# Design review: a minibinder for an Aureobasidium scytalone dehydratase-like protein

The site on this scytalone dehydratase-like domain-containing protein from Aureobasidium poses a problem of mixed chemistry. Hydrophobic side chains, prolines and glycines lie among charged residues, many in loops, so a binder must cover nonpolar surface while accommodating the polar groups beside it. Every structure and binding outcome here comes from computation, and none from experiment.

Target sequence: MSSISQYESELRQLSWLWAYCYDTKDWEKLHTICSSEFKMFYGELDPHLGDKTVPVEDFIAEMSAKTALGDARLKTQHFLGAVMFEQGEEEGTATGTWQVQGLHRRFKDDGEVVRWNAYNYVQHFYRKDGQGQWKLDGLKPSRPLFMDGKPGDVIGDF

Starting binder sequence: MESEEERREAKRRLRELFQQIYRLQAEGGLDEDDPRMRELIRQLDEVVARVDDKDDVKEVFREVMHDESDSYDPDTYRVFLFVKRIRREVLARH

The two are predicted to dock like this:
Amino acid sequence: MSSISQYESELRQLSWLWAYCYDTKDWEKLHTICSSEFKMFYGELDPHLGDKTVPVEDFIAEMSAKTALGDARLKTQHFLGAVMFEQGEEEGTATGTWQVQGLHRRFKDDGEVVRWNAYNYVQHFYRKDGQGQWKLDGLKPSRPLFMDGKPGDVIGDF
Amino acid sequence: MESEEERREAKRRLRELFQQIYRLQAEGGLDEDDPRMRELIRQLDEVVARVDDKDDVKEVFREVMHDESDSYDPDTYRVFLFVKRIRREVLARH
Repeated sequence: MSSISQYESELRQLSWLWAYCYDTKDWEKLHTICSSEFKMFYGELDPHLGDKTVPVEDFIAEMSAKTALGDARLKTQHFLGAVMFEQGEEEGTATGTWQVQGLHRRFKDDGEVVRWNAYNYVQHFYRKDGQGQWKLDGLKPSRPLFMDGKPGDVIGDF
Repeated sequence: MESEEERREAKRRLRELFQQIYRLQAEGGLDEDDPRMRELIRQLDEVVARVDDKDDVKEVFREVMHDESDSYDPDTYRVFLFVKRIRREVLARH
């Protein structure tokens, strides 16, 4: 019988890779660590976005867009703090609720550098695939606890 | 073809509409299903259809988001995401 302590290191590695892939814009690697059907639980951020399951390619397309993280002039670092792991309701599933600091800097064409930092909790969902490998299965970001700077100065069409 | 006067008026209307959409969402959490929000979005769509340089829409959007945002309000990010999506959908139609 597996216990959560037996696979915690694998779950930490997935979440570290998630942050690393976002920050290095390594979308191909992100694809490999995610389930093919990815759960986006974004309803707390925006009720209209709601909660949905999408093909992982659609999740990655949204994150990698130039209006999101895909713009080379937008640099980020997603710091992962403490985590609380919990056994999922289904066999082969788990969650981790992470403290996350999303640091953002936009390097504008005129040489100005603007920043936006968000501080929130992000629940990561994990699932074993048919080959017994753990994958990142979904994300549930909270509303930010607080922020430094303004998101509209950093993210969007520039 | 847009005259300079027409362009300036369109930007003024864009600013007013983005501000009203922002504030309506920020204060009440109202979405596209609300009749007041639908009317504001309809007006935004009409103005954007007339704008020759769509970069004007993006510029005004950024200015309004900057002016309306409050870093101390945890809902600021949610409202920003809402208005950003509305702008994207309206631009995609034109």

The 94-residue binder initially meets the target mainly through helices 3 and 4 and the loop between them. Each variant is built from and compared with the incumbent, the best design so far. All substitutions are in the binder.

## Arg62→Glu and His66→Phe

This variant is predicted to lose much of its affinity. In helix 3 of the incumbent, Arg62 hydrogen-bonds to the backbone of target Asp157 and rests against Phe158, while His66 hydrogen-bonds to target Lys150 and Asp153. The variant cannot be placed reliably on the target. Glutamate brings negative charge near an aspartate and phenylalanine has no polar side-chain atoms, so either could be responsible.

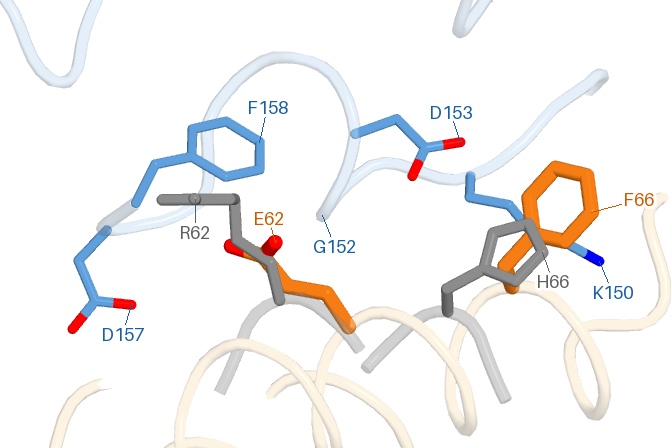
Arg62→Glu and His66→Phe near target Lys150, Asp153, Asp157 and Phe158, with old side chains gray, new ones orange and target residues blue. Here and below, any dashes link polar atoms that lie close in one sampled model; some don't hold up in repeat predictions, and the text doesn't count them.

## Glu32→Leu and Phe80→Gln

Modelled together, these substitutions hurt binding severely. The binder's loop residue Glu32 hydrogen-bonds to target His48, and Phe80 in helix 4 covers target Pro151, Gly152 and Ile155. Leucine cannot make that bond, and glutamine offers an amide to a nonpolar patch. No dependable binding mode emerges, and the two effects cannot be separated.

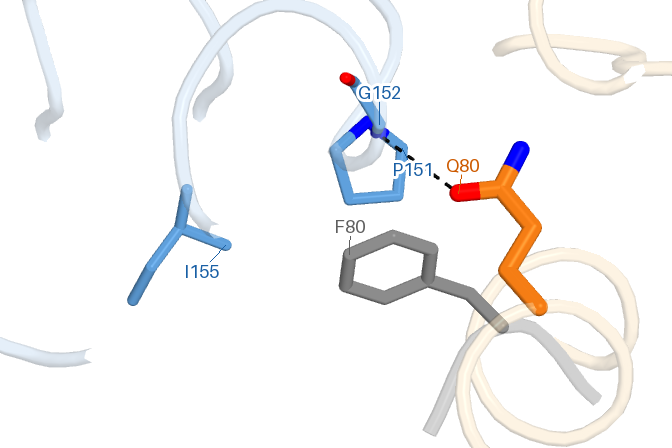
Phe80→Gln beside target Pro151, Gly152 and Ile155.

## Tyr77→Leu and Lys84→His

Given these helix 4 substitutions, binding is expected to improve, and both are carried forward. Leu77 keeps the tyrosine's contacts with target Leu45, Trp116, Pro144 and Pro151, though not Met147. His84 lies against target Gly156, whereas lysine bonded to the backbone of Thr67.

Elsewhere, binder Arg78 reaches target Pro47, while the losses include Glu32's hydrogen bond to target His48 and Arg85's salt bridge to target Asp46. Leucine may fit the hydrophobic cluster better, but this pair alone cannot assign the credit.

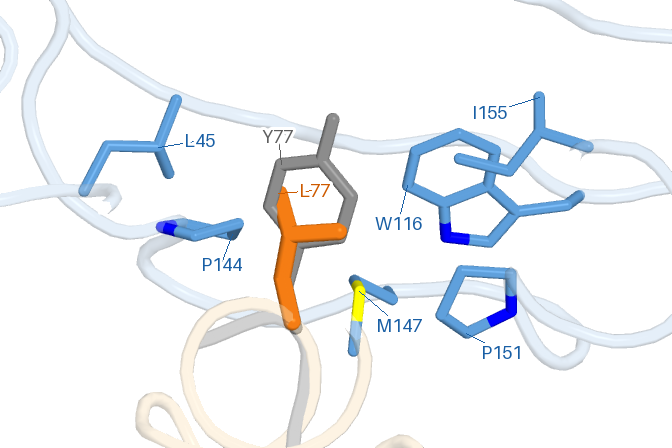
Tyr77→Leu among target Leu45, Trp116, Pro144, Met147 and Pro151.

## Ser69→Gly

Carrying Ser69→Gly, the binder is predicted to attach far less firmly. Ser69 sits in the loop before helix 4 and hydrogen-bonds through its backbone to target Lys150. Glycine retains those backbone atoms, yet the variant has no convincing placement. Its extra flexibility may unsettle the loop that presents them.

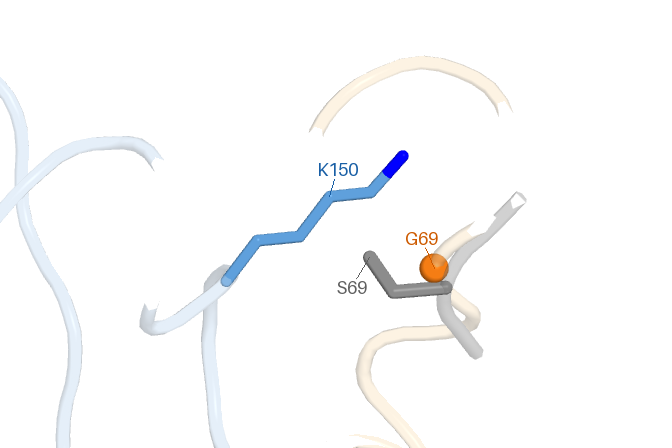
Ser69→Gly next to target Lys150.

## Ser69→Asp and Phe80→Glu

Against this pair, the incumbent holds a large advantage in computed binding. Aspartate might seem a natural partner for target Lys150, to which Ser69 bonds, but the variant yields no trustworthy complex in which to look for a salt bridge. Replacing the Phe80 ring with a carboxylate against target Pro151 and Ile155 is plausibly costly, and the loop change may also contribute.

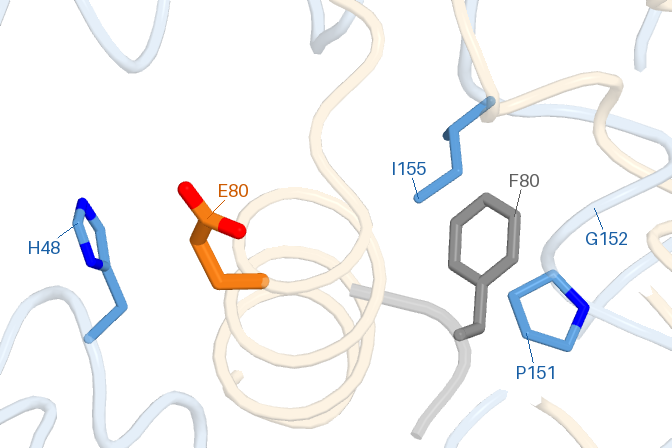
Phe80→Glu near target His48, Pro151, Gly152 and Ile155, with the variant laid onto the earlier design's pose.

## Phe80→Ala

As a result of Phe80→Ala, much predicted affinity is lost, along with any well-defined docking. Here the position is tested alone. A methyl group cannot span target Pro151, Gly152 and Ile155 as the ring does, which suggests that this patch needs broad coverage as well as nonpolar character.

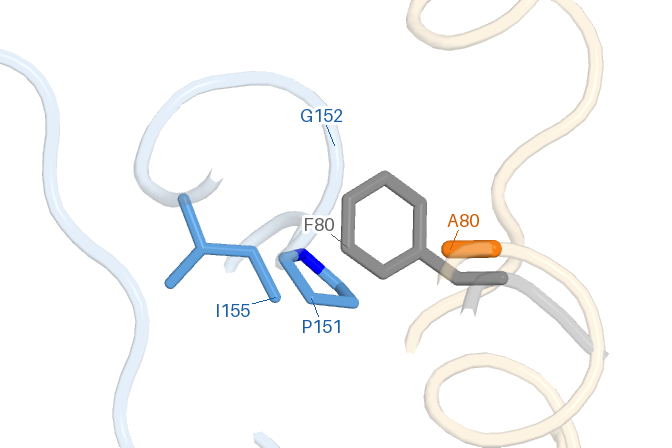
Phe80→Ala facing target Pro151, Gly152 and Ile155.

## Ser71→Ala and Thr76→Gln

This variant is predicted to gain affinity and becomes the incumbent. In the binder's loop, Ser71 hydrogen-bonds to the backbones of target Met147 and Gly149; alanine instead nestles against Gly149 and Lys150. Gln76 in helix 4 keeps threonine's contacts with target Met147 and Pro151, and binder Leu77 now reaches Met147 too. Closer packing may outweigh the lost hydrogen bonds, although neither substitution is isolated.

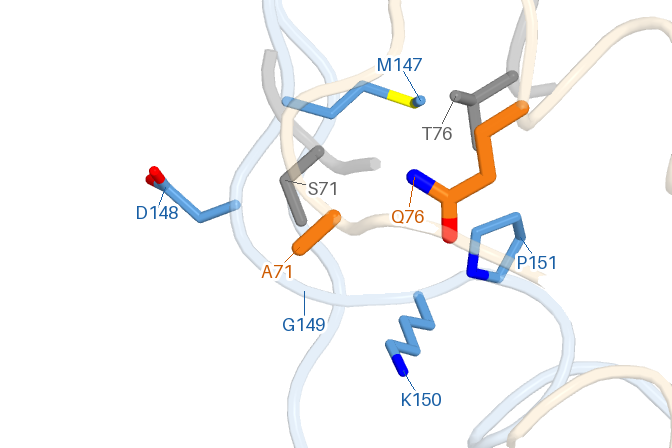
Ser71→Ala and Thr76→Gln along the target stretch from Met147 to Pro151.

## His66→Lys and Phe80→Trp

When binding is computed for this pair, it suffers badly, and the binder's position becomes uncertain. Lysine could in principle pair with target Asp153, but may not reproduce histidine's hydrogen-bond geometry. Tryptophan stays aromatic but may be too bulky for phenylalanine's place against target Pro151, Gly152 and Ile155.

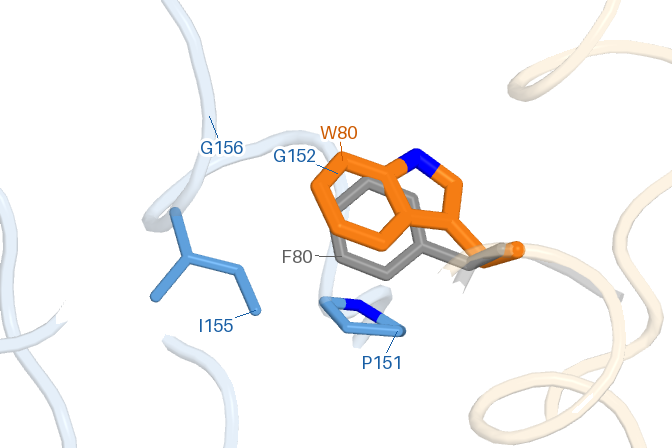
Phe80→Trp beside target Pro151, Gly152, Ile155 and Gly156.

## Gln76→Phe and Arg78→Lys

With these substitutions, expected binding is greatly diminished. Phe76 still touches target Met147 and Pro151, while Lys78 keeps arginine's contact with target Pro47 but loses Leu45. Binder Ser69 now leans on target Lys150 without its backbone hydrogen bond. Those losses may matter, but they seem modest for so large a drop.

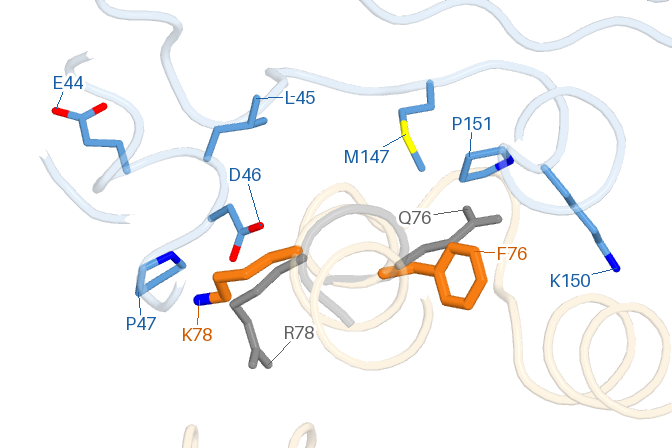
Gln76→Phe and Arg78→Lys with target Leu45, Pro47, Met147, Lys150 and Pro151.

## Arg62→Thr and His66→Trp

A binder carrying both is expected to hold the target much less firmly. In the incumbent, Arg62 rests against target Phe158 and His66 bonds to target Lys150 and Asp153; the variant finds no reliable arrangement. Threonine is short and less favorable in a helix, and tryptophan may crowd a polar site, so either could disturb helix 3.

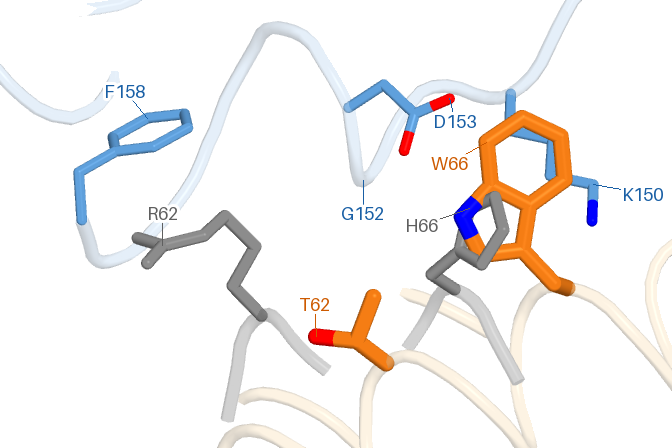
Arg62→Thr and His66→Trp near target Lys150, Asp153 and Phe158.

## Arg36→Glu

In predicted binding, Arg36→Glu and the incumbent roughly tie, and the substitution is not kept. The position lies in helix 2, where neither side chain makes lasting contact with the target. That probably explains why even a charge reversal is tolerated.

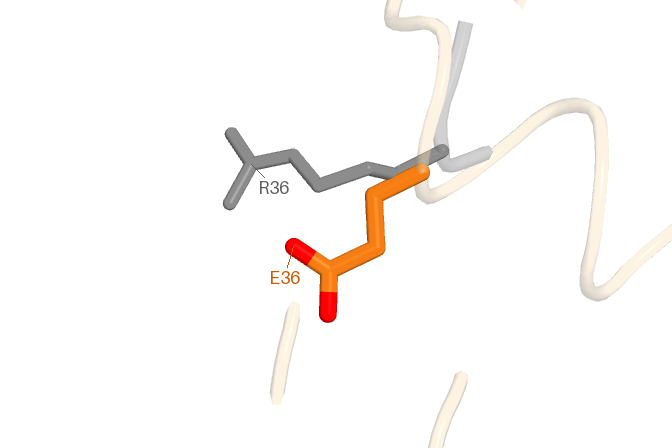
Arg36→Glu, with no target residue close enough to draw.

## Phe80→Tyr and Arg85→Met

These substitutions bring a large loss of predicted affinity and leave the complex ill defined. Binder Arg85 only grazes target Asp46 and His48, whereas Phe80 sits squarely on target Pro151, Gly152 and Ile155. Burying tyrosine's hydroxyl without a partner could be costly, though a contribution from methionine cannot be excluded.

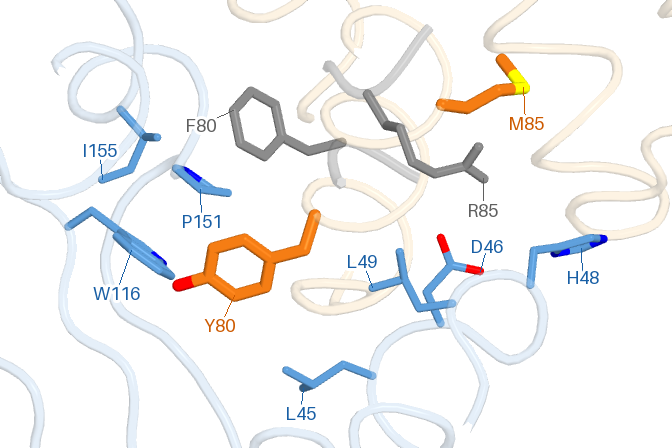
Phe80→Tyr and Arg85→Met near target Asp46, His48, Pro151 and Ile155, with the variant laid onto the earlier design's pose.

## Asp75→Met and Leu77→Glu

This variant is expected to lose affinity heavily. Methionine cannot form Asp75's salt bridge with target Arg143, and glutamate puts a charge where Leu77 meets target Trp116, Pro144, Met147 and Pro151. No credible bound structure results. Each new side chain appears mismatched to its surroundings, even though the net charge is unchanged.

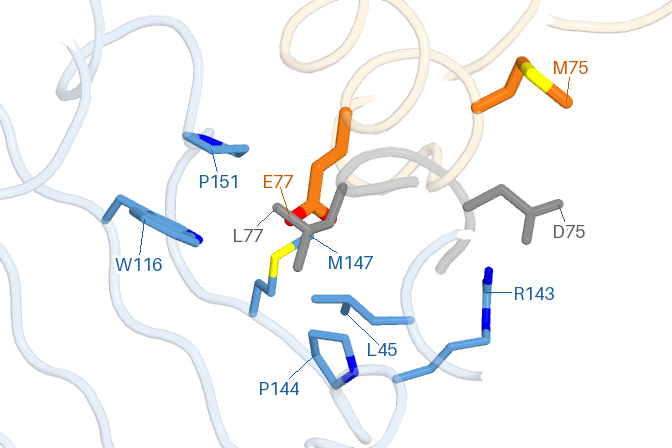
Asp75→Met and Leu77→Glu with target Trp116, Arg143, Pro144, Met147 and Pro151.

## Leu77→Tyr

Restoring the original tyrosine hurts modelled binding, so leucine stays. Tyrosine touches the same target cluster and adds Leu45, but binder Ala71 loses contact with target Lys150. This isolates a preference for leucine in the present background. The larger ring may shift the neighboring loop; reaching more target residues need not mean a better fit.

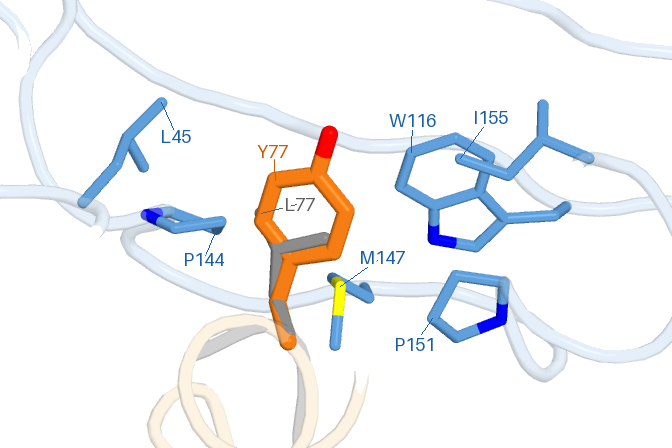
Leu77→Tyr among target Leu45, Trp116, Pro144, Met147 and Pro151.

## Asp75→Glu and Arg85→Met

Given this pair, the prediction is for diminished binding. Glu75 preserves the salt bridge to target Arg143, and Met85 settles against target His48, which arginine only brushed. Binder Glu32 also meets His48, binder Pro74 reaches target Leu145, and binder Arg88 forms a salt bridge with target Glu62. These added contacts do not explain the decline.

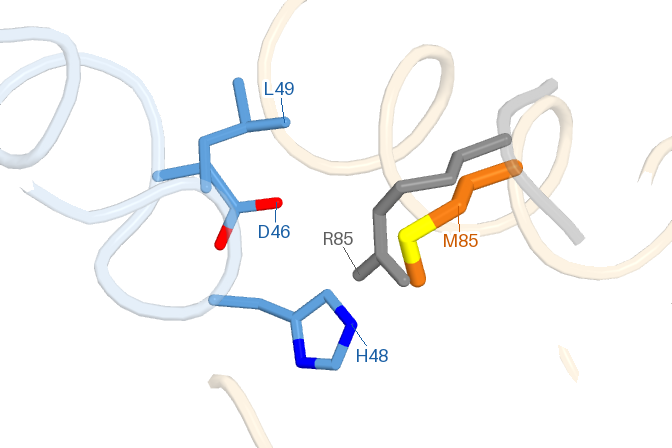
Arg85→Met beside target Asp46, His48 and Leu49.

## Phe82→Ala and Arg87→Lys

With both substitutions, the binder is predicted to attach far more weakly, in no clear orientation. Both helix 4 residues are marginal to the incumbent's interface, Phe82 near target Asp46 and Arg87 near target Thr67 and Asp157. Direct contacts therefore explain little. Phe82 might support the binder's own fold, or arginine's reach might matter.

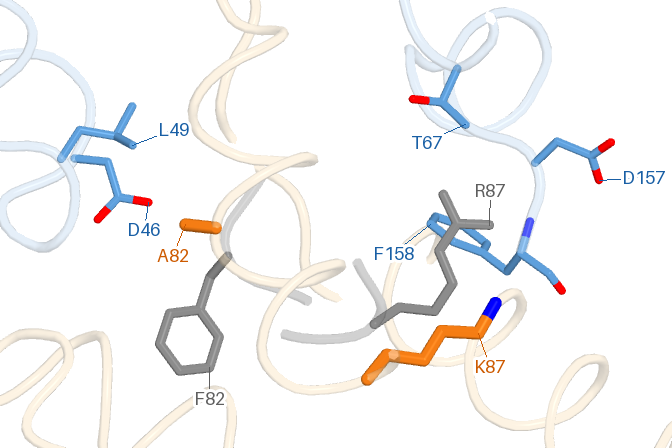
Phe82→Ala and Arg87→Lys with target Asp46, Leu49, Thr67, Asp157 and Phe158.

## Asp73→Asn and Leu77→Ile

The computed binding comparison strongly favors the incumbent. Loop position 73 skims target Met147 before and after, and Ile77 keeps leucine's contacts with target Trp116, Pro144, Met147 and Pro151. The contacts offer no clear cause. Isoleucine's branching near the backbone may suit the helix less well, or Asp73's charge may stabilize the start of helix 4.

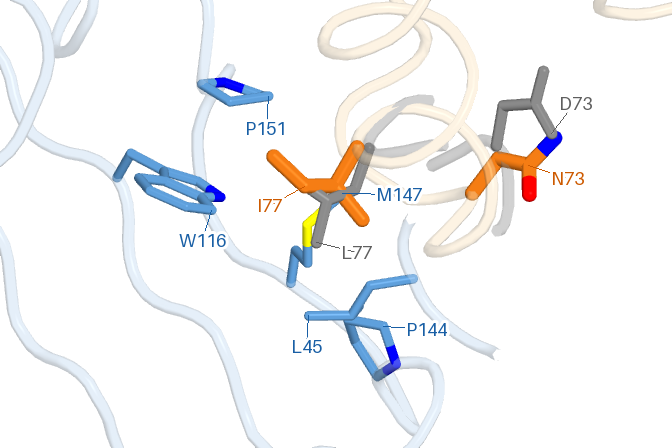
Asp73→Asn and Leu77→Ile near target Leu45, Trp116, Pro144, Met147 and Pro151.

## Gln25→His

As a result of Gln25→His, predicted affinity is gained, and the substitution is kept. Gln25 in helix 1 scarcely reaches target His48, and histidine has no persistent target contact. Elsewhere, binder Phe61, Arg62 and Phe80 all come against target Gly156, while Arg62 leaves target Phe158. The benefit appears indirect, perhaps through a small change in how the helices sit.

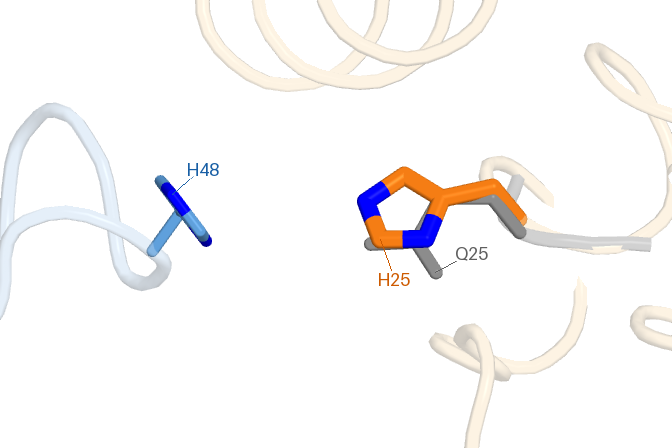
Gln25→His near target His48.

## Gln25→His, Ser71→Ala, Thr76→Gln, Tyr77→Leu and Lys84→His together

The best design overall carries these five substitutions. It is predicted to bind far better than the start, with a confidently modelled interface.

Final binder sequence: MESEEERREAKRRLRELFQQIYRLHAEGGLDEDDPRMRELIRQLDEVVARVDDKDDVKEVFREVMHDESDAYDPDQLRVFLFVHRIRREVLARH

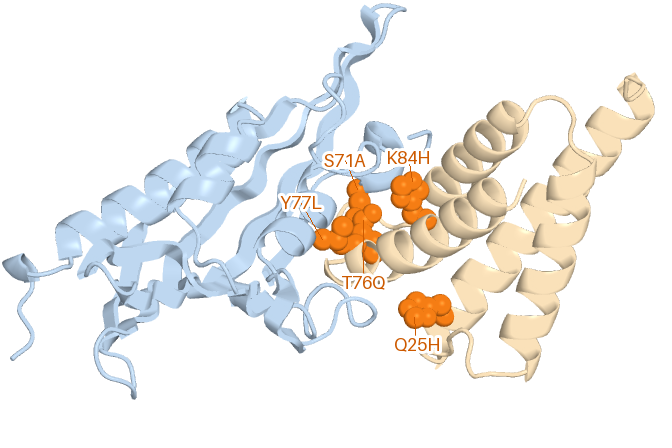
The whole final complex, with the target pale blue, the binder pale orange and side chains that differ from the start as orange spheres.

## What this target wants from a binder

The predictions favor a nonpolar center on helix 4. Binder Phe80 covers target Pro151, Gly152, Ile155 and Gly156, and every variant replacing it fares much worse, although only alanine is tested alone. Binder Leu77 meets target Leu45, Trp116, Met147 and Pro151 and is preferred to tyrosine. Variants with isoleucine or glutamate there also do poorly, each alongside another substitution.

Around that center, the favored design keeps specific polar partners: His66 for target Lys150 and Asp153, Asp75 for target Arg143, and Ser69 presenting its backbone to target Lys150. Small Ala71 and polar Gln76, adopted together, both hydrogen-bond with the backbone of target Gly149 in the final complex, where His84 and Arg87 engage the backbone at the target's C-terminal end. His25 is favored without any steady contact of its own.

The predictions argue against shrinking Phe80 or placing glycine at position 69 and, less directly, against polar groups in the nonpolar center or bulky aromatics at position 66. Conservative substitutions also deserve caution, since predicted binding can fall sharply while the contacts look nearly the same.